Designing a minibinder against a Schleiferilactobacillus phosphatase domain

An arginine projected from a helix of the target, its positive charge met by aspartates from separate helices of the starting binder. The target was a tyrosine specific protein phosphatases domain-containing protein from Schleiferilactobacillus, and the binder was a helical miniprotein of 87 residues. Nothing was measured experimentally: all structures and binding effects were computational predictions.

Target sequence: MTQRLLPITSGWNFRELGGYPTKTGETTKYHKILRSGGLEKLNKTDQQYLIDYGLNIDMDFRSTEEREDYPDVVPEGVRYIFNPVLAEDETQNSKTAAQLKEQMRQDPQNGYAHMLQVYRDIVHQTHTQDAYKRFFDALLTNEQDGQTLLFHCAAGKDRTGMGAYFFLSALDVPEDVILEDYLLTNTVTKERLADMVKAVRADGGNETMVKNIQSLYSVSADYLAAARHAIDNMSGSTPNYLKEVLSLSDDDLADLKRIYTEKK

Starting binder: SESDEDKRRRYRLIVRLLDELAASADRDPQEAVRVLRVLIKIYEAMPDPDSRKFVAQMIASDLEEALKSPDPEIREVARELKDLMER

Folding the sequences together gives this model.
């Protein structure tokens, strides 16, 4: 049985990118590509589920520090690829964790502003661009039907959400469908955010901190729009960005469609 | 007195202006100068010192690139913004 959300109990935000329509009448294939949050707590049942699902590649977008602190539990036979998209240092060279934490106490919209900046940096930074090139290289090697590539970060929302944005754009999935997939993270992480807000209040946090936590640990159409605006200014369009910045040839794009889409 | 949505709108404008600055710095230096002058006006109009400090940190990386520009007018206006932010 194929569905959007996978029945994974020892992780979060595990879902299919199959079943989406393209502008040219195809549908994205099931059992080819998954997005998720972290894998650090996968139990044996969920590992076996993913093996049986066809999991072939685990692509980890997290930083070196995140990997060291919370190593992936990689199912047997699965190839692990470490491909950090953002290091905190590379996207916030003028900020420390202490500065960000203090800013979260100062104004309730500082978290929102920070997220706008993160999405801009994802588009502009050479390190990040190189990581998404490696993402597409791996996608192009994953040719066999039924072999699944999973890509993830910690929460499966931003680094992963931009990976999904680029992947679905390369397949000509309509932008409203891509946005709908992007915003699904809010639905599937609603309880985790509520728990974080409870913890912040229990620790004496005020409404300024609560609003900032809500901005930092959710997704917004405004965040994706910040990335799209940066792409438009840099390259004129997302298709141009894919070709010019992420170096996808016309042959690469044709291969991606062959591998990841099928006729309805 | 500034609403949450007014603050969000200002931040969306700032990041869009930073994108336009980055895109125009080599291609259209007069446009880059104009964008820097708009950032100066936004910064001057902000009522709250903590918000100003946050925006200064937000802009810092793009401002450092503008200060290195081969275009002397870009460098001059970038220095004007930097001086204003360090006041």
């Amino acid at each position: 049985m194929t569905q959007r959300l996978l029945p994974i109990t020892s992780g979060w935000n595990f879902r299919e990118l199959g079943g989406y329509p393209t502008k040219t009448g195809e549908t994205t294939k099931y059992h080819k590509i998954l997005r998720s949050g972290g894998l650090e707590k996968l139990n044996k049942t969920d590992q076996q589920y993913l093996i049986d699902y066809g999991l072939n590649i685990d692509m980890d977008f997290r930083s070196t520090e995140e990997r060291e602190d919370y190593p992936d539990v990689v199912p047997e036979g699965v190839r692990y690829i470490f491909n950090p998209v953002l290091a905190e240092d590379e996207t916030q060279n003028s900020k420390t964790a202490a500065q960000l934490k203090e800013q979260m106490r100062q104004d309730p919209q500082n978290g929102y502003a920070h997220m706008l900046q993160v999405y801009r940096d994802i588009v502009h930074q050479t390190h990040t661009q190189d990581a998404y090139k490696r993402f597409f290289d791996a996608l192009l090697t994953n040719e066999q039907d039924g072999q699944t590539l999973l890509f993830h970060c910690a929460a499966g929302k931003d680094r992963t959400g931009m990976g999904a944005y680029f992947f679905l754009s390369a397949l000509d999935v309509p932008e409203d469908v891509i946005l709908e997939d992007y915003l699904l993270t809010n639905t599937v992480t609603k309880e985790r955010l509520a728990d974080m807000v409870k913890a912040v209040r229990a620790d004496g946090g005020n409404e300024t901190m609560v609003k900032n936590i809500q901005s930092l640990y959710s997704v917004s159409a405004d965040y994706l729009a910040a990335a799209r605006h940066a792409i438009d200014n840099m390259s004129g369009s997302t298709p141009n960005y894919l070709k010019e910045v992420l170096s996808l040839s016309d042959d690469d794009l044709a291969d991606l469609k062959r591998i990841y889409t099928e006729k309805k | 007195s500034e609403s949450d949505e007014d603050k969000r709108r200002r931040y969306r404008l700032i990041v869009r202006l930073l994108d336009e600055l980055a895109a125009s710095a080599d291609r259209d230096p007069q446009e880059a100068v104009r964008v820097l002058r708009v950032l100066i006006k936004i910064y001057e109009a902000m009522p709250d010192p903590d918000s100003r400090k946050f925006v200064a940190q937000m802009i810092a990386s793009d401002l450092e690139e503008a200060l290195k520009s081969p275009d002397p007018e870009i460098r001059e206006v970038a220095r004007e913004l930097k001086d204003l932010m360090e006041r």

That arginine was the target's Arg120, and its partners were the binder's Asp19 on helix 1 and Asp62 on helix 3. Each candidate carried mutations in the binder and was compared with the incumbent, the best design so far.

The first candidate had glutamine in place of Asp19 and histidine in place of Phe54, and it ranked far worse. Besides its salt bridge, Asp19 had hydrogen-bonded to the target's His124, His229 and Ala230 backbone. Phe54, on helix 3, had rested against target Gln103, Asn110 and Ala113. Neutral glutamine cannot form a salt bridge, a plausible cost, although the candidate could not be placed reliably.

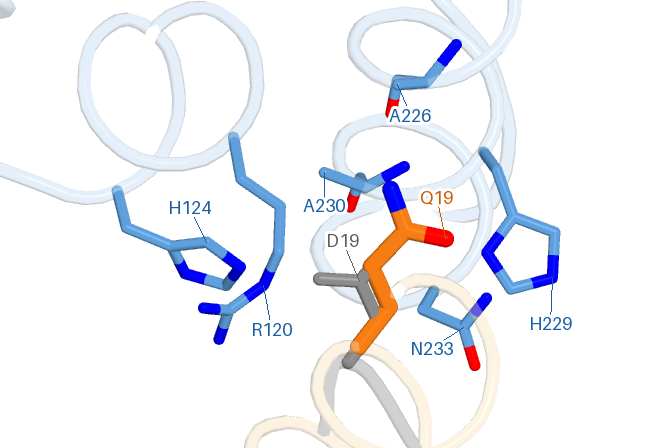
Glutamine (orange) in place of Asp19 (gray), overlaid on the incumbent's pose near target Arg120, His124 and His229 (blue). These views use one predicted model apiece and draw its polar contacts as dashes; the text follows the consensus of the predictions, so the two can differ.

With glutamine in place of Asp19 and valine in place of Phe54, the modelled interaction got weaker. The binder adopted another pose, where Gln19 only grazed the target around Asn56 and Arg79, and Val54 met target Arg134. Both positions had left their original partners.

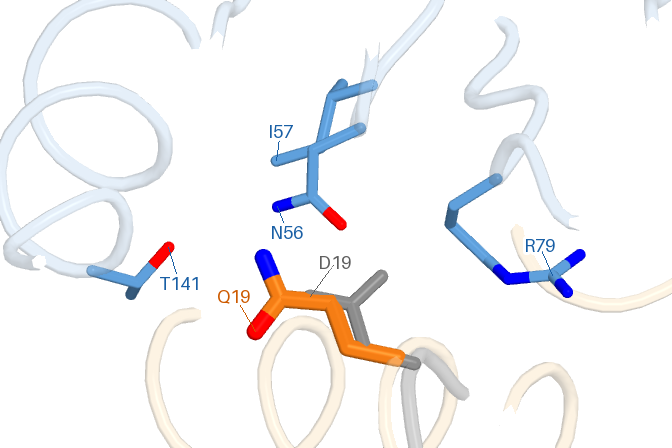
Glutamine in place of Asp19 near target Asn56, Ile57, Arg79 and Thr141, with the incumbent overlaid on the candidate's pose.

Leucine in place of Arg8, methionine in place of Tyr11 and tryptophan in place of Phe54 ranked much worse. On helix 1, Arg8 had hydrogen-bonded to target Gln109 and leaned on Tyr112, while Tyr11 lay against Gln109 and Ala113. A leucine side chain offers no hydrogen bond, but without a dependable pose the blame could not be apportioned.

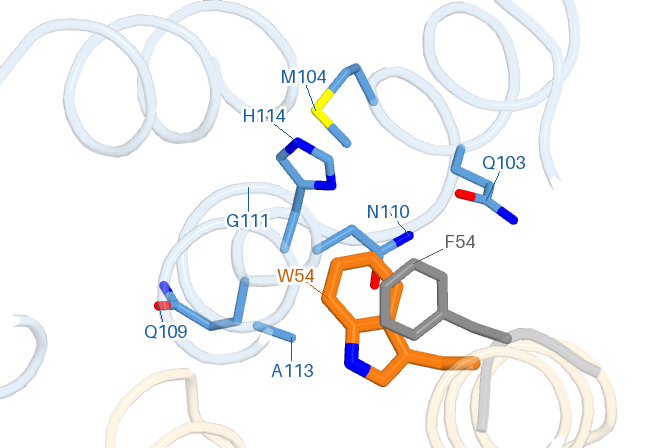
Tryptophan in place of Phe54, overlaid on the incumbent's pose near target Gln103, Asn110 and Ala113.

Glutamine in place of Tyr11, arginine in place of Asp19 and threonine in place of Glu20 greatly weakened the modelled interaction. The binder's position became uncertain. Glu20 had only brushed target His229 and Asn233, so likelier causes were the missing tyrosine ring and a positive charge where Asp19 had faced target Arg120.

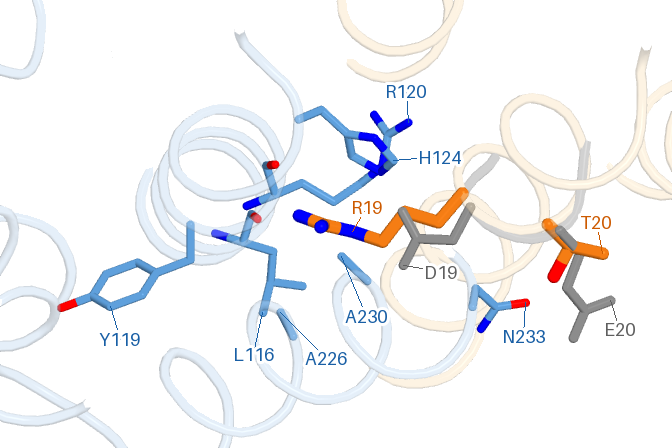
Arginine in place of Asp19 and threonine in place of Glu20, overlaid on the incumbent's pose near target Arg120 and Asn233.

A candidate with tryptophan in place of Tyr11 and alanine in place of Asp19 ranked far worse. No trustworthy arrangement emerged. Alanine removed the carboxylate behind Asp19's polar contacts, and tryptophan may have fitted poorly against target Ala113.

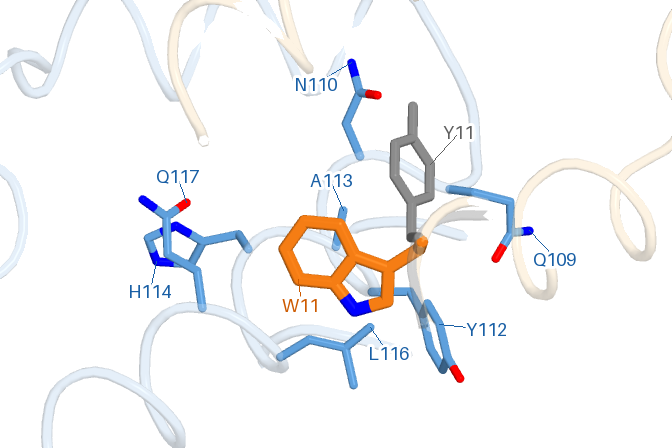
Tryptophan in place of Tyr11, overlaid on the incumbent's pose near target Gln109, Tyr112 and Ala113.

Histidine in place of Tyr11, leucine in place of Asp19 and glutamine in place of Phe54 left the modelled interaction much weaker, and the pose unresolved. Leucine resembles aspartate in shape but is nonpolar, which presumably suited the target's arginine and histidines poorly.

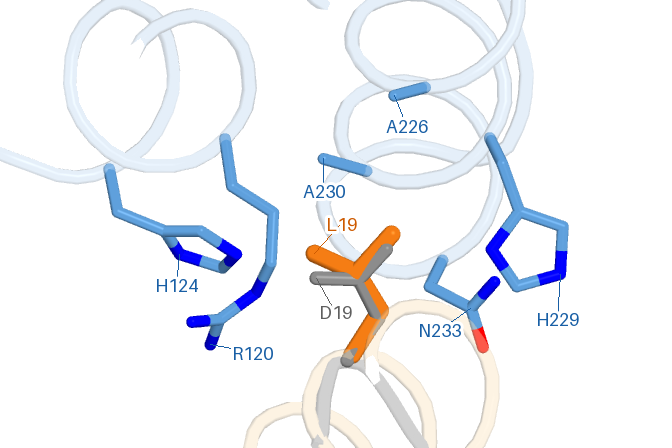
Leucine in place of Asp19, overlaid on the incumbent's pose near target Arg120, His124 and His229.

Phenylalanine in place of Tyr11, proline in place of Ala22 and glutamate in place of Asp50 ranked worse. The binder shifted, bringing Phe11 against target Asp137, Ala138 and Thr141. Positions 22 and 50 lost their faint contacts with target His124 and Gln106, respectively. Proline lacks the backbone hydrogen-bond donor that helices use, so it may have disturbed helix 1.

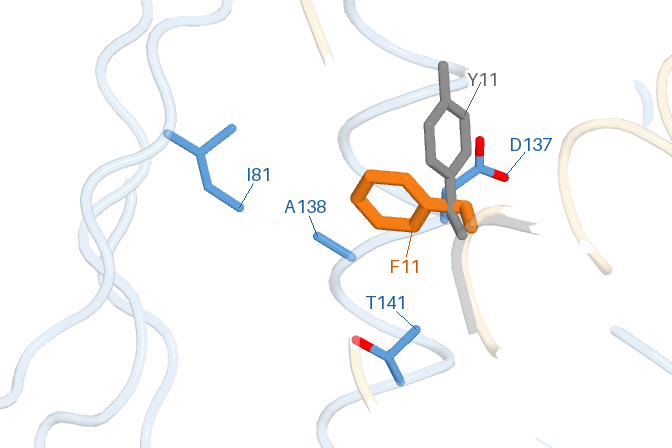
Phenylalanine in place of Tyr11 near target Asp137, Ala138 and Thr141, with the incumbent overlaid on the candidate's pose.

Next came glutamate in place of Asp4, phenylalanine in place of Leu18 and arginine in place of Phe54, which ranked much worse. On helix 1, Asp4 had formed a salt bridge with target Lys211, and Leu18 had skimmed Arg120. Glutamate kept the charge, so suspicion fell more on the added bulk at 18 and the charge at 54, though no reliable pose confirmed either.

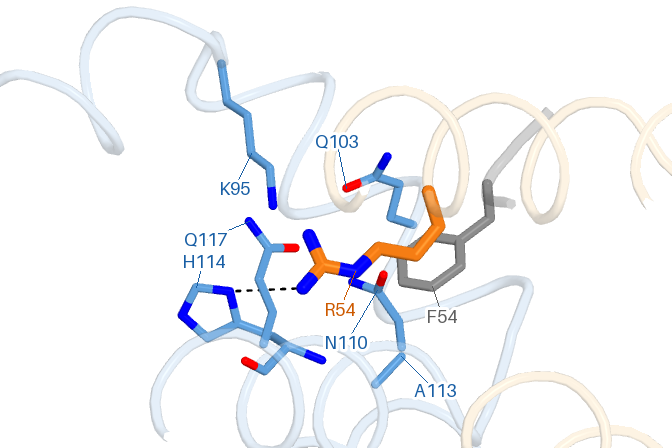
Arginine in place of Phe54, with target Lys95, Gln103, Asn110 and Ala113.

With methionine in place of Arg8, glutamine in place of Arg16 and phenylalanine in place of Leu18, the modelled interaction became far weaker. Arg16, on helix 1, had lain against target His229. Losing that contact or Arg8's hydrogen bond might explain why the binder found no convincing placement.

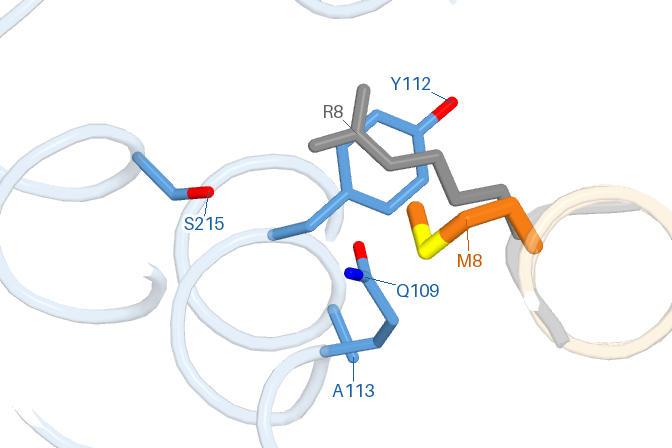
Methionine in place of Arg8, overlaid on the incumbent's pose near target Gln109, Tyr112 and Ser215.

Threonine in place of Arg8 and glutamine in place of Arg12 ranked far worse. These helix 1 positions kept their hydrogen bonds to target Gln109 and Tyr112, but Arg12's salt bridge to target Asp222 disappeared. Elsewhere, Asp19 lost its hydrogen bond to the target's Ala230 backbone, as did binder Gln57 with target Gln103. Polarity alone apparently could not replace the reach and charge of arginine.

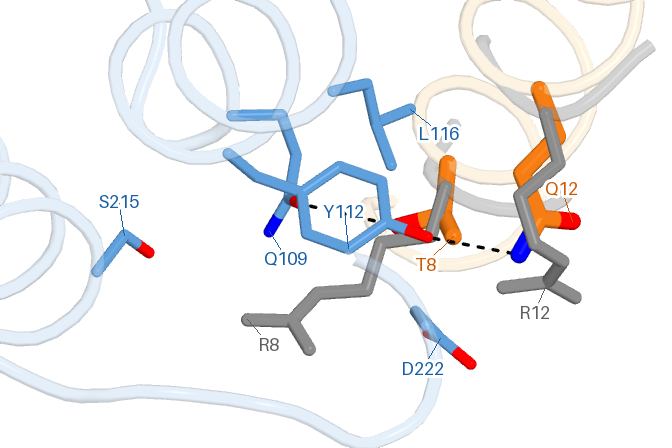
Threonine in place of Arg8 and glutamine in place of Arg12, with target Gln109, Tyr112 and Asp222.

Glutamate in place of Asp6, serine in place of Asp50 and glutamine in place of Ser51 made the modelled interaction stronger, and this candidate succeeded the starting design as incumbent. On helix 3, the longer Gln51 settled against target Asp107, which Ser51 had hardly reached. Ser50 still only grazed target Gln106, but removing a negative charge near Asp107 may have eased repulsion. Position 6, on helix 1, had no lasting target contact before or after, while binder Asp4 gained a hydrogen bond to target Gln109. No single mutation could take the credit.

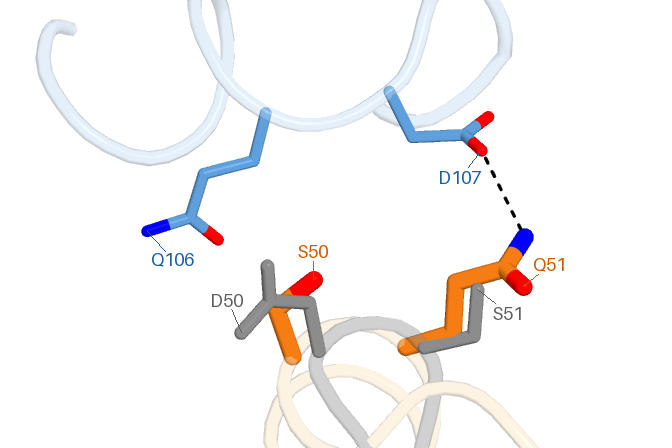
Serine in place of Asp50 and glutamine in place of Ser51, with target Gln106 and Asp107.

On this new incumbent, leucine in place of Arg8 and glutamate in place of Leu18 ranked much worse. Leu18 had by now been resting against target Arg120. Although glutamate might have paired with that arginine, no credible pose appeared, perhaps because both Leu18's packing and Arg8's hydrogen bond were given up.

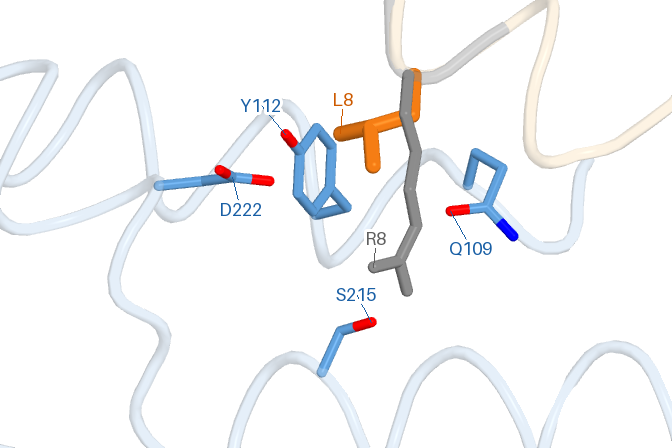
Leucine in place of Arg8, overlaid on the incumbent's pose near target Gln109 and Tyr112.

Tyrosine in place of Arg8 and tryptophan in place of Arg12 sharply weakened the modelled interaction. The arginines had both touched target Tyr112, yet offering it aromatic neighbours left the pose in doubt. The positive charge facing target Asp222 was again gone, which probably contributed.

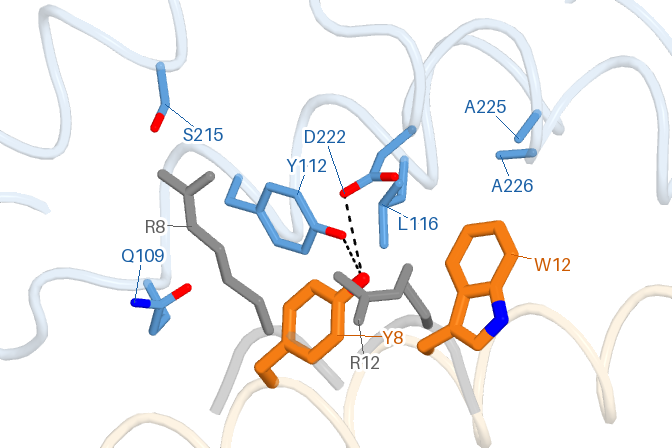
Tyrosine in place of Arg8 and tryptophan in place of Arg12, with target Gln109, Tyr112 and Asp222.

A candidate with isoleucine in place of Phe54 and arginine in place of Ser61 ranked better and became the incumbent. On helix 3, Ser61 had made no consistent contact, whereas Arg61 reached target Asp121 in a salt bridge. Ile54 stayed against target Asn110 and exchanged Gln103 and Ala113 for Asp107. That aspartate gained a hydrogen bond from binder Ser50, but lost its salt bridge with binder Lys7 and its packing with Lys7 and Gln51. The new charge pair was an appealing explanation, although its effect could not be separated from this repacking.

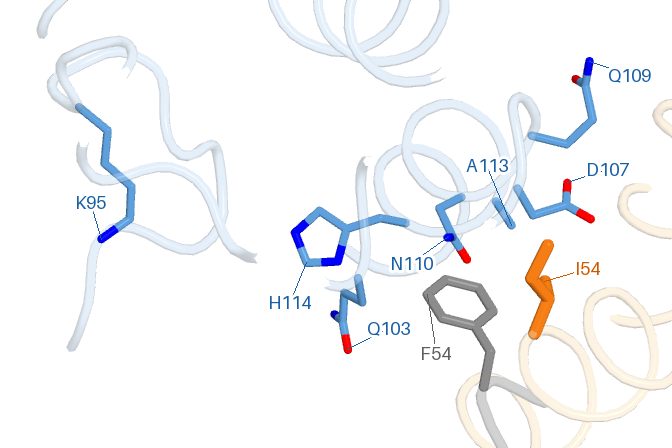
Isoleucine in place of Phe54, with target Gln103, Asp107, Asn110 and Ala113.

Lysine in place of Tyr11, glutamine in place of Glu20 and glutamine in place of Lys53 ranked far worse, with no secure placement. Glu20 and helix 3's Lys53 had been marginal contacts of target Asn233 and Gln106, respectively. Tyr11 had nestled against target Gln109, Tyr112 and Ala113, so trading its ring for a flexible, charged chain seemed the likeliest cause.

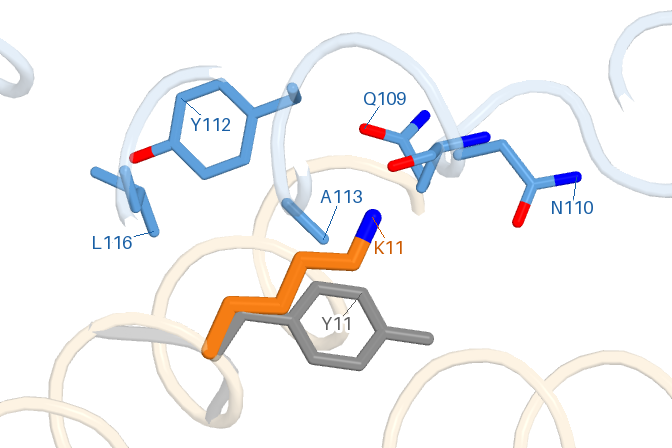
Lysine in place of Tyr11, overlaid on the incumbent's pose near target Gln109, Tyr112 and Ala113.

With tryptophan in place of both Val15 and Ile54, and lysine in place of Arg61, the modelled interaction got much weaker. Val15, on helix 1, had sat against target Leu116. The binder now lay differently, with Trp15 on the target around Ile57 and Thr141, Trp54 around Met59 and Arg134, and Lys61 on Gly77 and Arg79. The large rings may not have fitted the original interface.

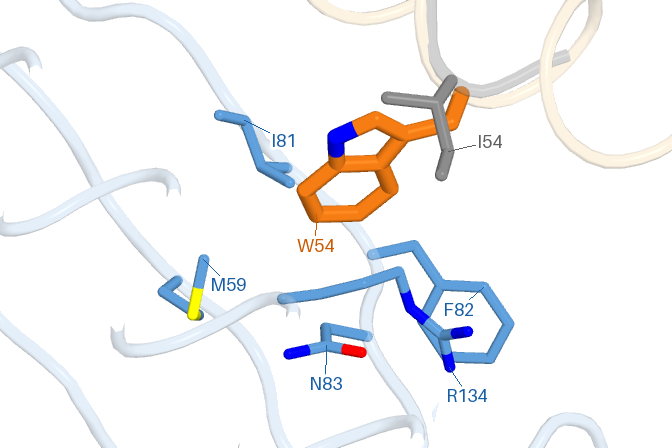
Tryptophan in place of Ile54 near target Met59, Ile81, Asn83 and Arg134, with the incumbent overlaid on the candidate's pose.

The best design overall therefore carried Glu6, Ser50, Gln51, Ile54 and Arg61. It ranked far better than the start, and its interface was predicted with confidence.

Final binder: SESDEEKRRRYRLIVRLLDELAASADRDPQEAVRVLRVLIKIYEAMPDPSQRKIVAQMIARDLEEALKSPDPEIREVARELKDLMER

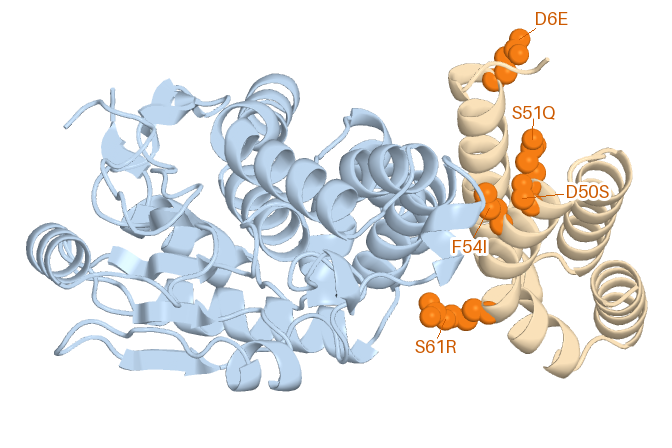
The final complex, with the target pale blue, the binder pale orange and side chains that differ from the start as orange spheres.

The predictions favored preserving the contact face of binder helix 1. That meant a carboxylate at 19 for target Arg120 and His229, arginine at 12 for Tyr112 and Asp222, and arginine at 8 for Gln109 and Ser215. Tyrosine at 11 and a small hydrophobic residue at 15 covered the target around Ala113 and Leu116, while Asp4 paired with target Lys211. On helix 3, they favored small, neutral serine at 50 and isoleucine at 54 beside target Asp107, and arginine at 61 for target Asp121, alongside the unchanged salt bridge from Asp62 to target Arg120.

They disfavored every candidate that replaced Arg8, Tyr11, Arg12 or Asp19, and those that brought tryptophan into the interface. Because mutations always came in groups, these preferences remained inferences about individual positions. The predicted gains came from keeping the central contacts of helix 1 while matching helix 3 to the target's nearby acidic residues.